Computed effects of sequential mutations in a minibinder against a Phycisphaerae nucleotidyltransferase

The target is a nucleotidyltransferase from Phycisphaerae, possibly a single domain of the full protein. Enzymes of this class transfer a nucleotide onto a substrate. The binder is a 79-residue helical minibinder. All structures and binding outcomes described here come from computational prediction, and none has been measured.

Target sequence: MVKQELTTRLRTAIEHSPYRPSIKSVAVFGSHLHGTAGPDSDIDVLIDFTPEATIGLLEFIEIQEQLTAALGRKVDLLTPQSLSKYFRNQVLHEAQPVYEA

Starting binder sequence: MSKEDFKLLIKLMKALRKVRKGEATLPEALEEIGVSPSRYPKVIKFLEDNLDAFGEMFSKPEENKKLIKELIEAIKKAQ

A model of the two together, with the target as the first chain:
């Protein structure tokens, strides 16, 4: 289970983001999901964009930096497309939802 | 592509962004992410081998490819 403080801060950051209209969903996965994260562990965040979104590499990086600043921890932002097919299915099944548009 | 390949791409693009903002030279920005000059040939090959996949991963595929090509050329010039 991902800690409630982490999910609340992440959700709040997304709700205040200028990119919110482009964001379909956000979830947490990896070590924070499984309770194996250290206090300084990076946070693996899965983001899915709406079909209408115009998010390029620069915008993606801006979103990652905004979330990192909001959480005070390094955020590793990933999309379903950035994962291998095998790992993608596992991550999508296990990830804990934080935000849904 | 793997999660680690994607994370490397993002680190490299952050380095490029710092350089474009005038916040670092390219060698400085690459050193911050653990890419010293001995690794430049491997990073160039990594970017070249994955240019189309990375460019088309998000919206704006032509803009993305242009940025990746800009990084490739900048690393080549720094060799």
């Amino acid at each position: 289970m991902v800690k409630q403080e982490l999910t609340t801060r992440l959700r709040t950051a997304i709700e205040h983001s200028p990119y919110r209209p482009s964001i379909k969903s956000v979830a947490v996965f990896g070590s924070h999901l499984h309770g194996t994260a250290g206090p300084d562990s990076d946070i693996d965040v899965l983001i899915d964009f709406t079909p209408e979104a115009t998010i390029g590499l620069l915008e993606f990086i801006e979103i990652q930096e905004q979330l990192t600043a909001a959480l005070g921890r390094k955020v590793d932002l990933l999309t379903p497309q950035s994962l291998s097919k095998y790992f993608r299915n596992q991550v999508l099944h296990e990830a804990q939802p934080v935000y849904e548009a | 592509m793997s999660k680690e390949d994607f994370k490397l791409l993002i680190k490299l693009m952050k380095a490029l962004r710092k350089v474009r903002k005038g916040e670092a030279t390219l060698p400085e920005a690459l050193e911050e992410i653990g890419v010293s000059p001995s690794r430049y040939p491997k990073v160039i090959k990594f970017l070249e081998d994955n240019l189309d996949a990375f460019g088309e991963m998000f919206s704006k595929p032509e803009e993305n490819k242009k940025l990746i090509k800009e990084l490739i050329e900048a690393i080549k010039k720094a060799q």

In the starting model, two parts of the binder meet the target. The first is helix 1. Its F6 sits against F60, L78 and S82 of the target, I10 against F60 and I61, and K14 against I61. Charged residues surround this greasy strip: binder K3 pairs with target D44, K7 with D44 and D76, and R17 with E65. The second part is the loop from M57 to K60 and the start of helix 4. Here F58 rests on target G56, L57 and F60, the S59 side chain hydrogen-bonds to the backbone of A53 and I55, and K60 pairs with E59. On helix 4, N64 hydrogen-bonds to the backbone of L57, while L67 and I68 cover L58 and L57. The target surface is therefore mixed, with exposed hydrophobic residues bordered by acids. Each round below is compared with the parent sequence, the best design at that point.

1. Round 1 combines two mutations, L9I on helix 1 and L67A on helix 4. Predicted consequence of L9I/L67A: weakened binding. In the parent sequence L67 lies against target L58, and L9 makes only marginal contact with L57. Alanine at 67 no longer reaches L58, and I9 has no lasting contact either. The backbone hydrogen bond between binder M1 and target S84 also disappears. A likely reason is the smaller hydrophobic side chain at 67, although the paired change at position 9 prevents a firm assignment. The parent sequence stays as it was.

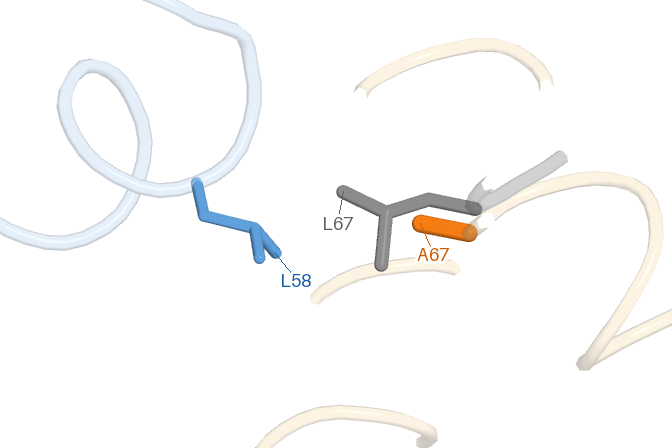
Close-up of L67A, with the old side chain in gray, the new one in orange and target residue L58 in blue. Only one of the repeated predictions is pictured each time, with dashes for its possible hydrogen bonds; the description keeps to bonds found in a majority of the models.

2. Round 2 makes the mutation K14N, on the target-facing side of helix 1. K14N renders the binder more potent at binding the target, according to the prediction. K14 touches only I61. N14 keeps that contact, adds one with E65 and forms a hydrogen bond to E65. Binder R17 also settles against E65, while the salt bridge between K3 and D44 is lost. The gain plausibly reflects a short polar side chain that can hydrogen-bond to the acid while still resting on I61. K14N is carried forward into the new parent sequence.

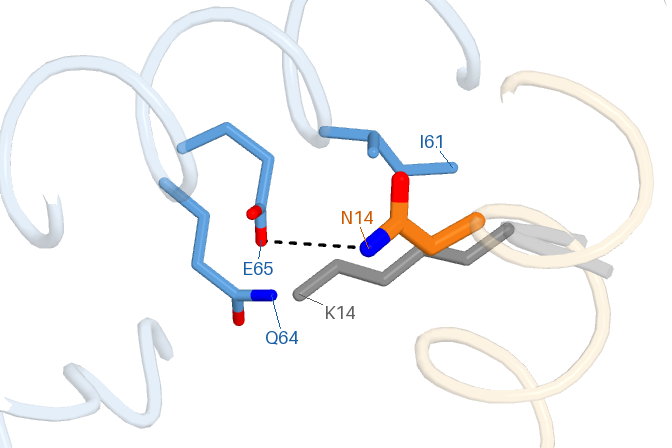
Close-up of K14N with target residues I61, Q64 and E65.

3. Round 3 tests F58K, in the loop before helix 4. It is F58K that is being evaluated, and the resulting binder is predicted to be a looser binder of the target than the parent sequence. F58 covers target G56, L57 and F60; K58 loses all three and only grazes I55. Nearby, M57 leaves S82, and S59 gives up its backbone hydrogen bond with I55. The probable cause is that a charged, flexible chain replaces an aromatic ring over a hydrophobic patch. The mutation is dropped.

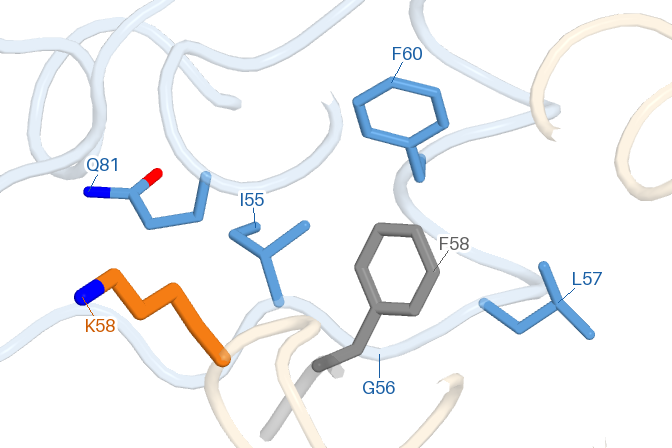
Close-up of F58K with target residues I55, G56, L57, F60 and Q81.

4. Round 4 makes the mutation I68F on helix 4. Expected consequence of I68F: preserved binding. I68 lies against target L57, and so does F68. Binder F54, on helix 3, also comes into contact with L57. Both side chains at 68 are hydrophobic, which may be all that this contact requires; the extra bulk brings no predicted benefit. The parent sequence is unchanged.

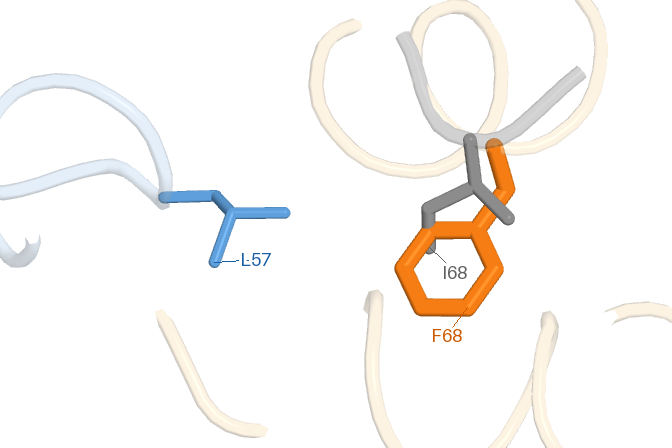
Close-up of I68F with target residue L57.

5. Round 5 tests F6L, near the start of helix 1. F6L renders the binder less potent at binding the target in the model. F6 spans F60, L78 and S82. Leucine holds on to L78 and S82 but loses F60, and binder R17 no longer rests on I61 or E65. The loss of an aromatic side chain facing an aromatic target residue is a reasonable explanation. F6 is retained.

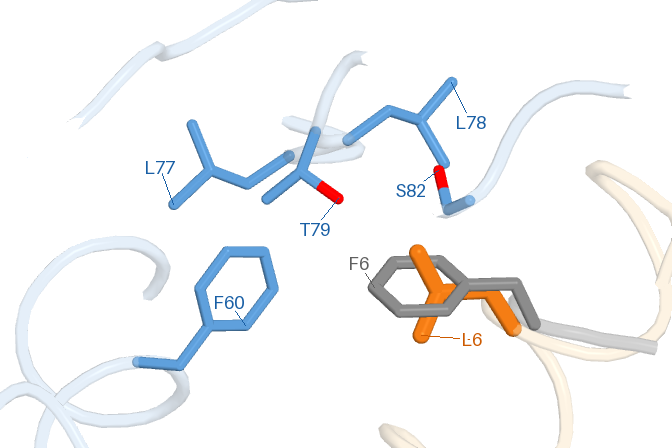
Close-up of F6L with target residues F60, L77, L78, T79 and S82.

6. Round 6 places another aliphatic residue at the same position, F6I. It is F6I that is being evaluated, and the resulting binder is, by prediction, a looser binder of the target than the parent sequence. The pattern resembles that of leucine: I6 still meets L78 and S82, but contact with F60 is gone, and R17 moves off I61. Isoleucine is hydrophobic, so greasiness alone does not appear to be enough here; the missing ring again seems the likeliest cause. The parent sequence remains in place.

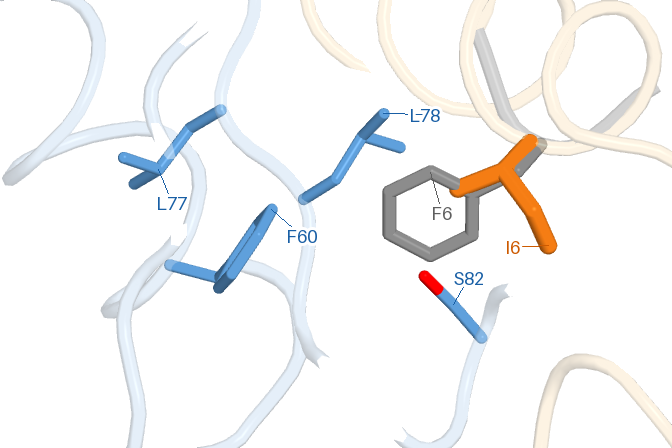
Close-up of F6I with target residues F60, L77, L78 and S82.

7. Round 7 tries F6M, a longer and more flexible hydrophobic side chain. Modelled consequence of F6M: weakened binding. This time the contacts at position 6 all survive, with M6 touching F60, L78 and S82. K3 even regains its salt bridge with D44, though it leaves F87, and R17 loses I61 and E65. The contacts made by residue 6 therefore do not explain the result by themselves. Taken with the two previous rounds, it is consistent with a preference for an aromatic ring. F6 stays.

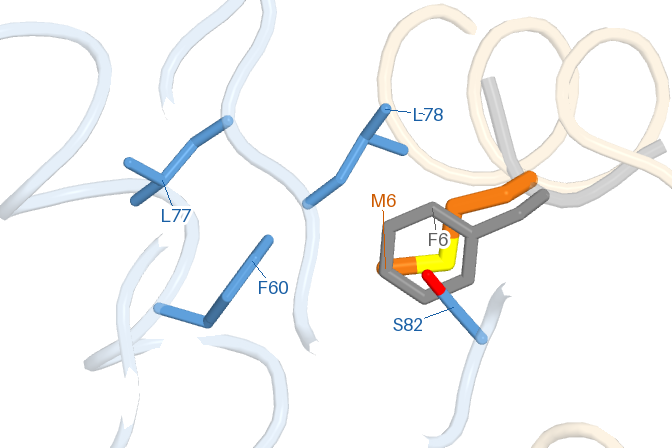
Close-up of F6M with target residues F60, L77, L78 and S82.

8. Round 8 returns to the loop with F58R. F58R renders the binder less potent at binding the target, the prediction indicates. R58 turns to T79, which it touches and hydrogen-bonds, and abandons G56, L57 and F60. M13 also leaves L57, and S59 no longer lies against I55. One new polar interaction probably does not repay the loss of a hydrophobic, aromatic contact, in line with the lysine variant. The mutation is not kept.

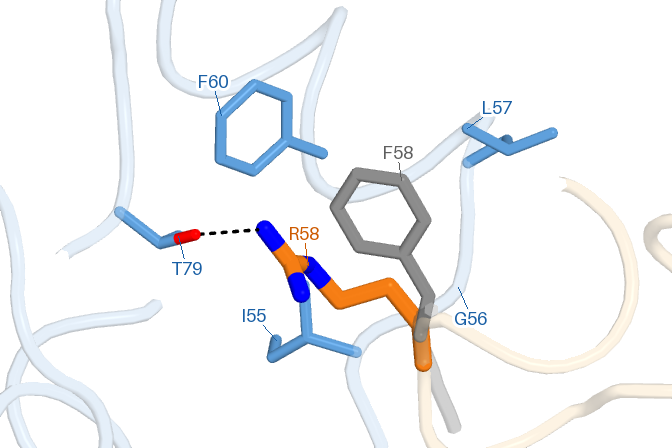
Close-up of F58R with target residues I55, G56, L57, F60 and T79.

9. Round 9 combines L9G on helix 1 with N64D at the start of helix 4. It is L9G/N64D that is being evaluated, and the resulting binder is predicted to be a tighter binder of the target than the parent sequence. Position 9 has no lasting target contact before or after. N64 touches L57 and hydrogen-bonds to its backbone; D64 does both and also reaches G56. Around it, F54 meets L57 and K60 gains T54 and G56, while S59 moves off I55. The altered contacts cluster around position 64, but the two mutations are not separated, so neither can be credited alone. Both enter the new parent sequence.

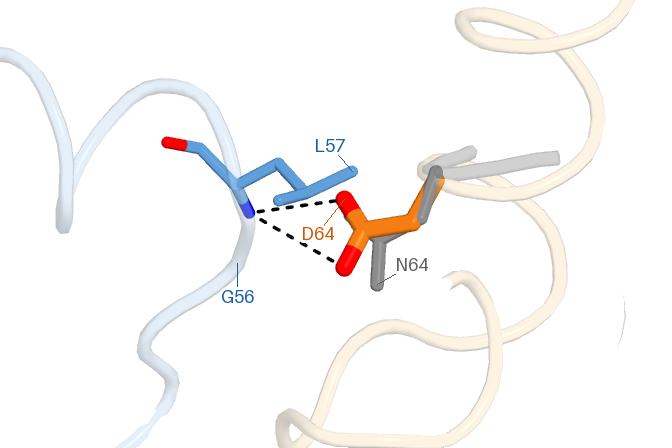
Close-up of N64D with target residues G56 and L57.

10. Round 10 pairs F58I in the loop with I68M on helix 4. Predicted consequence of F58I/I68M: weakened binding. I58 keeps G56, L57 and F60 and adds I55, and M68 still covers L57. Elsewhere, N14 loses its hydrogen bond to E65 and K60 its contact with E59, although K3 pairs with D44. The direct contacts at the two mutated positions do not account for the decline. The loss of the ring at 58 may contribute, but I68M is not tested alone. Neither mutation is carried forward.

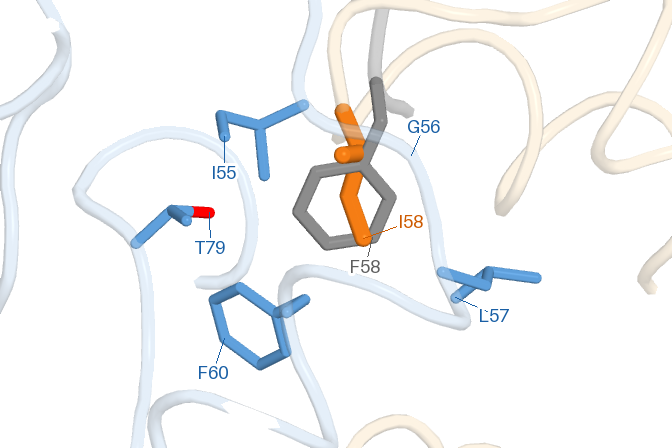
Close-up of F58I with target residues I55, G56, L57, F60 and T79.

11. Round 11 makes M57L, in the loop beside F58. M57L renders the binder neither more nor less potent at binding the target, as far as the model can tell. M57 rests against target S82, and L57 of the binder does the same. The two side chains are both hydrophobic and similar in size, which fits the lack of change. The parent sequence keeps its methionine.

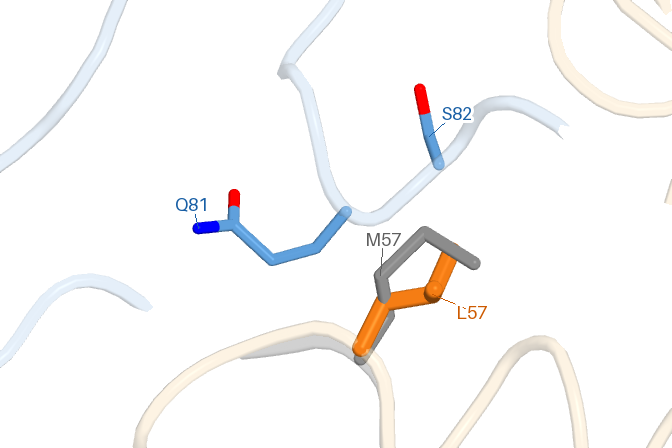
Close-up of M57L with target residues Q81 and S82.

12. Round 12 joins K11R and M13L, both on helix 1. It is K11R/M13L that is being evaluated, and the resulting binder is expected to be as tight a binder of the target as the parent sequence. K11 only brushes K74, whereas R11 forms salt bridges with D42 and D76 but lies near the like charge of K74. L13 keeps the contact that M13 makes with L57. Attraction to the acids may be offset by repulsion from K74, though the paired design cannot show this. The parent sequence stands.

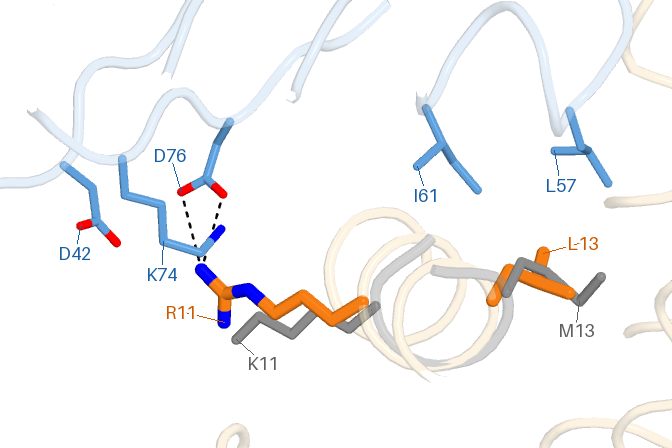
Close-up of K11R and M13L with target residues D42, L57, I61, K74 and D76.

13. Round 13 tests F54V on helix 3. Computed consequence of F54V: preserved binding. Phenylalanine and valine both touch target L57, and no other contact changes. A small hydrophobic side chain seems sufficient at this edge of the interface, in contrast to the demands seen at position 6. F54 remains in the parent sequence.

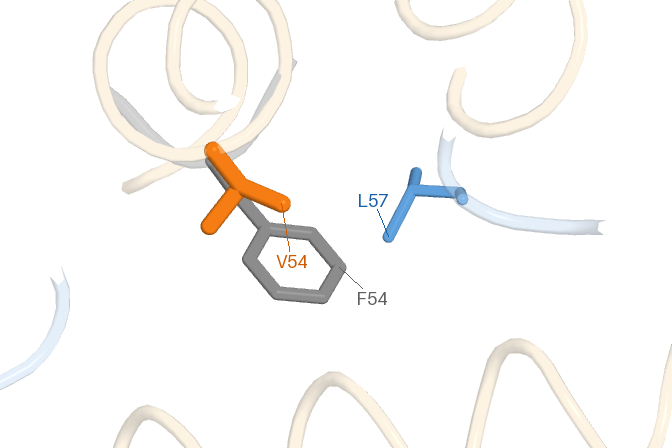
Close-up of F54V with target residue L57.

14. Round 14 combines K11E on helix 1 with K60Y in the loop. K11E/K60Y renders the binder neither more nor less potent at binding the target, by prediction. E11 gains a salt bridge with K74. Y60 keeps T54 and G56 but gives up E59, including the salt bridge that K60 makes there. K3 gains its pairing with D44, and D64 leaves G56. The new ionic pair at 11 may compensate for the one lost at 60, but the combination hides any separate effects. Neither mutation is adopted.

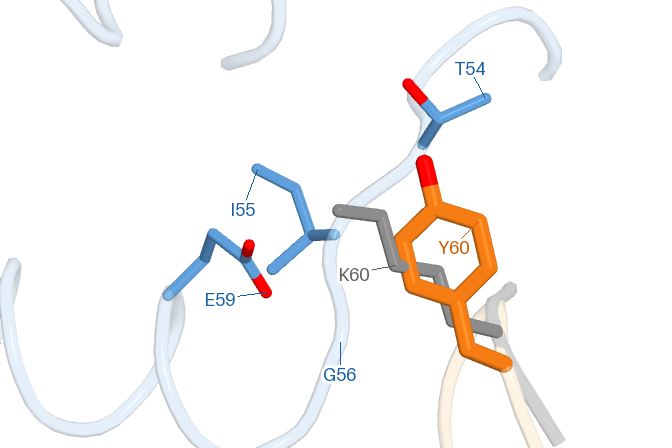
Close-up of K60Y with target residues T54, I55, G56 and E59.

15. Round 15 pairs N14M on helix 1 with D64Y on helix 4. It is N14M/D64Y that is being evaluated, and the resulting binder is predicted to be a far looser binder of the target than the parent sequence. M14 keeps I61 but loses the hydrogen bond to E65. Y64 still touches L57, yet loses G56 and the hydrogen bond to the L57 backbone. R17 exchanges its salt bridge with E62 for one with E65. Replacing two small polar side chains with bulkier ones that do not restore these hydrogen bonds is a plausible cause, with the shares unknown. The parent sequence is retained.

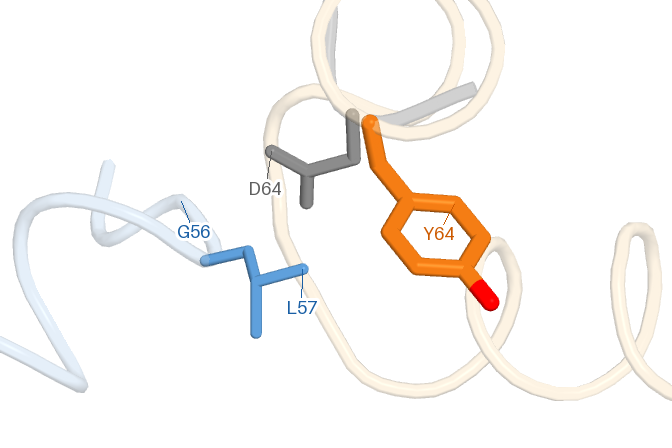
Close-up of D64Y with target residues G56 and L57.

16. Round 16 pairs K60N in the loop with D64W on helix 4. Predicted consequence of K60N/D64W: greatly weakened binding. N60 has no lasting target contact, so K60's salt bridge with E59 and its contacts with T54 and G56 vanish. W64 touches L57 but loses G56 and the backbone hydrogen bond. S59 also drops its hydrogen bond to the A53 backbone and its backbone pairing with I55. The large aromatic at 64 and the shorter, uncharged residue at 60 could both contribute, and the data do not divide the blame. Both mutations are discarded.

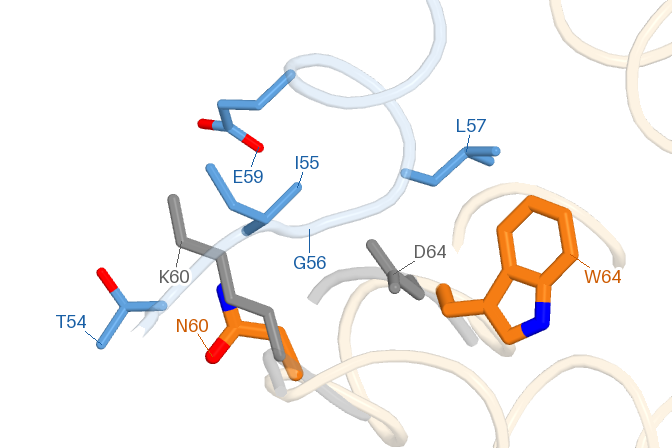
Close-up of D64W and K60N with target residues T54, I55, G56, L57 and E59.

17. Round 17 tests I10F, in the middle of the helix 1 contact strip. I10F renders the binder far less potent at binding the target, according to the model. I10 sits on F60 and I61; F10 keeps F60, moves onto L57 and loses I61. The neighboring F6 loses both F60 and L78, and K3 leaves L83. The larger ring probably crowds this site and disturbs the contacts of F6. I10 is kept.

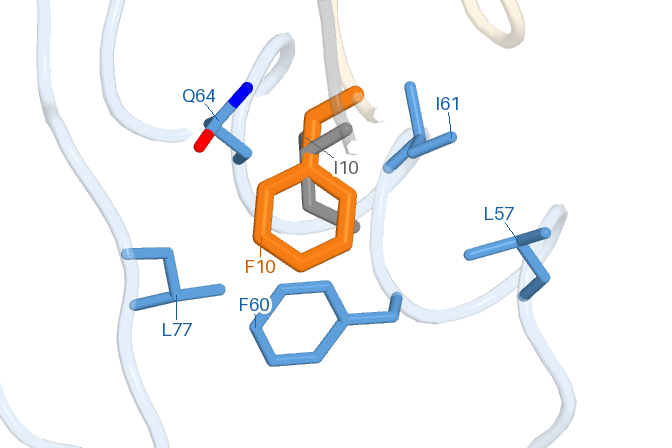
Close-up of I10F with target residues L57, F60, I61, Q64 and L77.

18. Round 18 combines K7Q on helix 1 with M57V in the loop. It is K7Q/M57V that is being evaluated, and the resulting binder is modelled to be as tight a binder of the target as the parent sequence. K7 forms salt bridges with D44 and D76, while Q7 only skims those acids and L78. V57 preserves the contact with S82. K3 gains a salt bridge with D44, which may make up for part of the charge lost at 7. The parent sequence is not replaced.

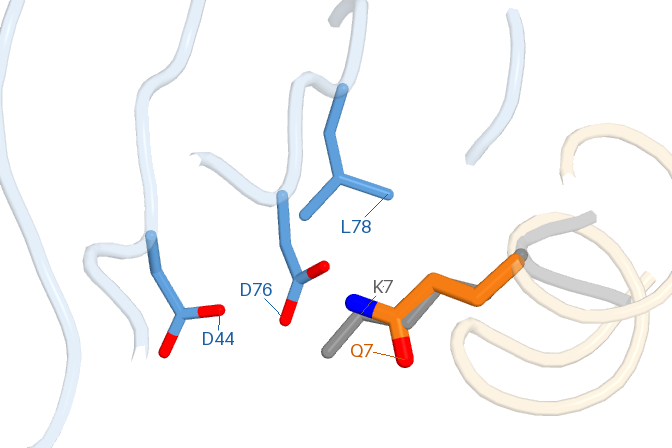
Close-up of K7Q with target residues D44, D76 and L78.

The best design overall is the one formed in round 9, carrying K14N, L9G and N64D. It is predicted to bind better than the starting design, and its modelled interface is confident.

Final binder sequence: MSKEDFKLGIKLMNALRKVRKGEATLPEALEEIGVSPSRYPKVIKFLEDNLDAFGEMFSKPEEDKKLIKELIEAIKKAQ

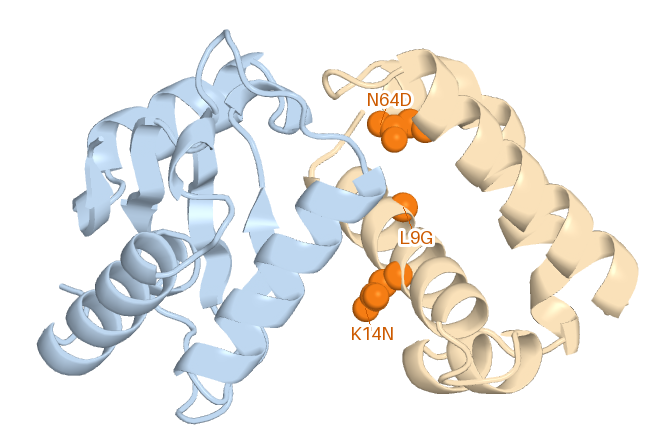
The whole final complex, with the target in pale blue, the binder in pale orange and the side chains that differ from the start as orange spheres.

What this target wants from a binder, as far as the predictions show, is a hydrophobic core with well-placed polar groups around it. On helix 1, they favor phenylalanine at 6, against F60, L78 and S82; leucine, isoleucine and methionine all fall short there. Position 10 favors isoleucine over the bulkier phenylalanine. In the loop, position 58 favors phenylalanine over lysine or arginine, and probably over isoleucine, which is tested only in a pair.

The polar positions call for small, precise side chains. Asparagine at 14 is favored over lysine, combining contact with I61 and a hydrogen bond to E65. Aspartate at 64 appears in the best design and hydrogen-bonds to the backbone of L57, though its benefit is not separated from that of L9G. Tyrosine and tryptophan at 64 occur only in strongly weakened pairs, so large aromatics there are best avoided.

Other positions are more forgiving. Sites 54 and 68 accept different hydrophobic residues facing L57, and 57 accepts leucine and, in a pair, valine. Leucine at 67 is worth keeping against L58, with some doubt because its alanine variant also changes position 9. Basic residues at 3, 7, 17 and 60 suit the target's acids, but the pairs containing K7Q and K60Y suggest that single salt bridges may be replaceable. The predictions thus favor protecting the aromatic contacts first, matching small polar groups to E65 and the L57 backbone next, and treating added charge or bulk with caution.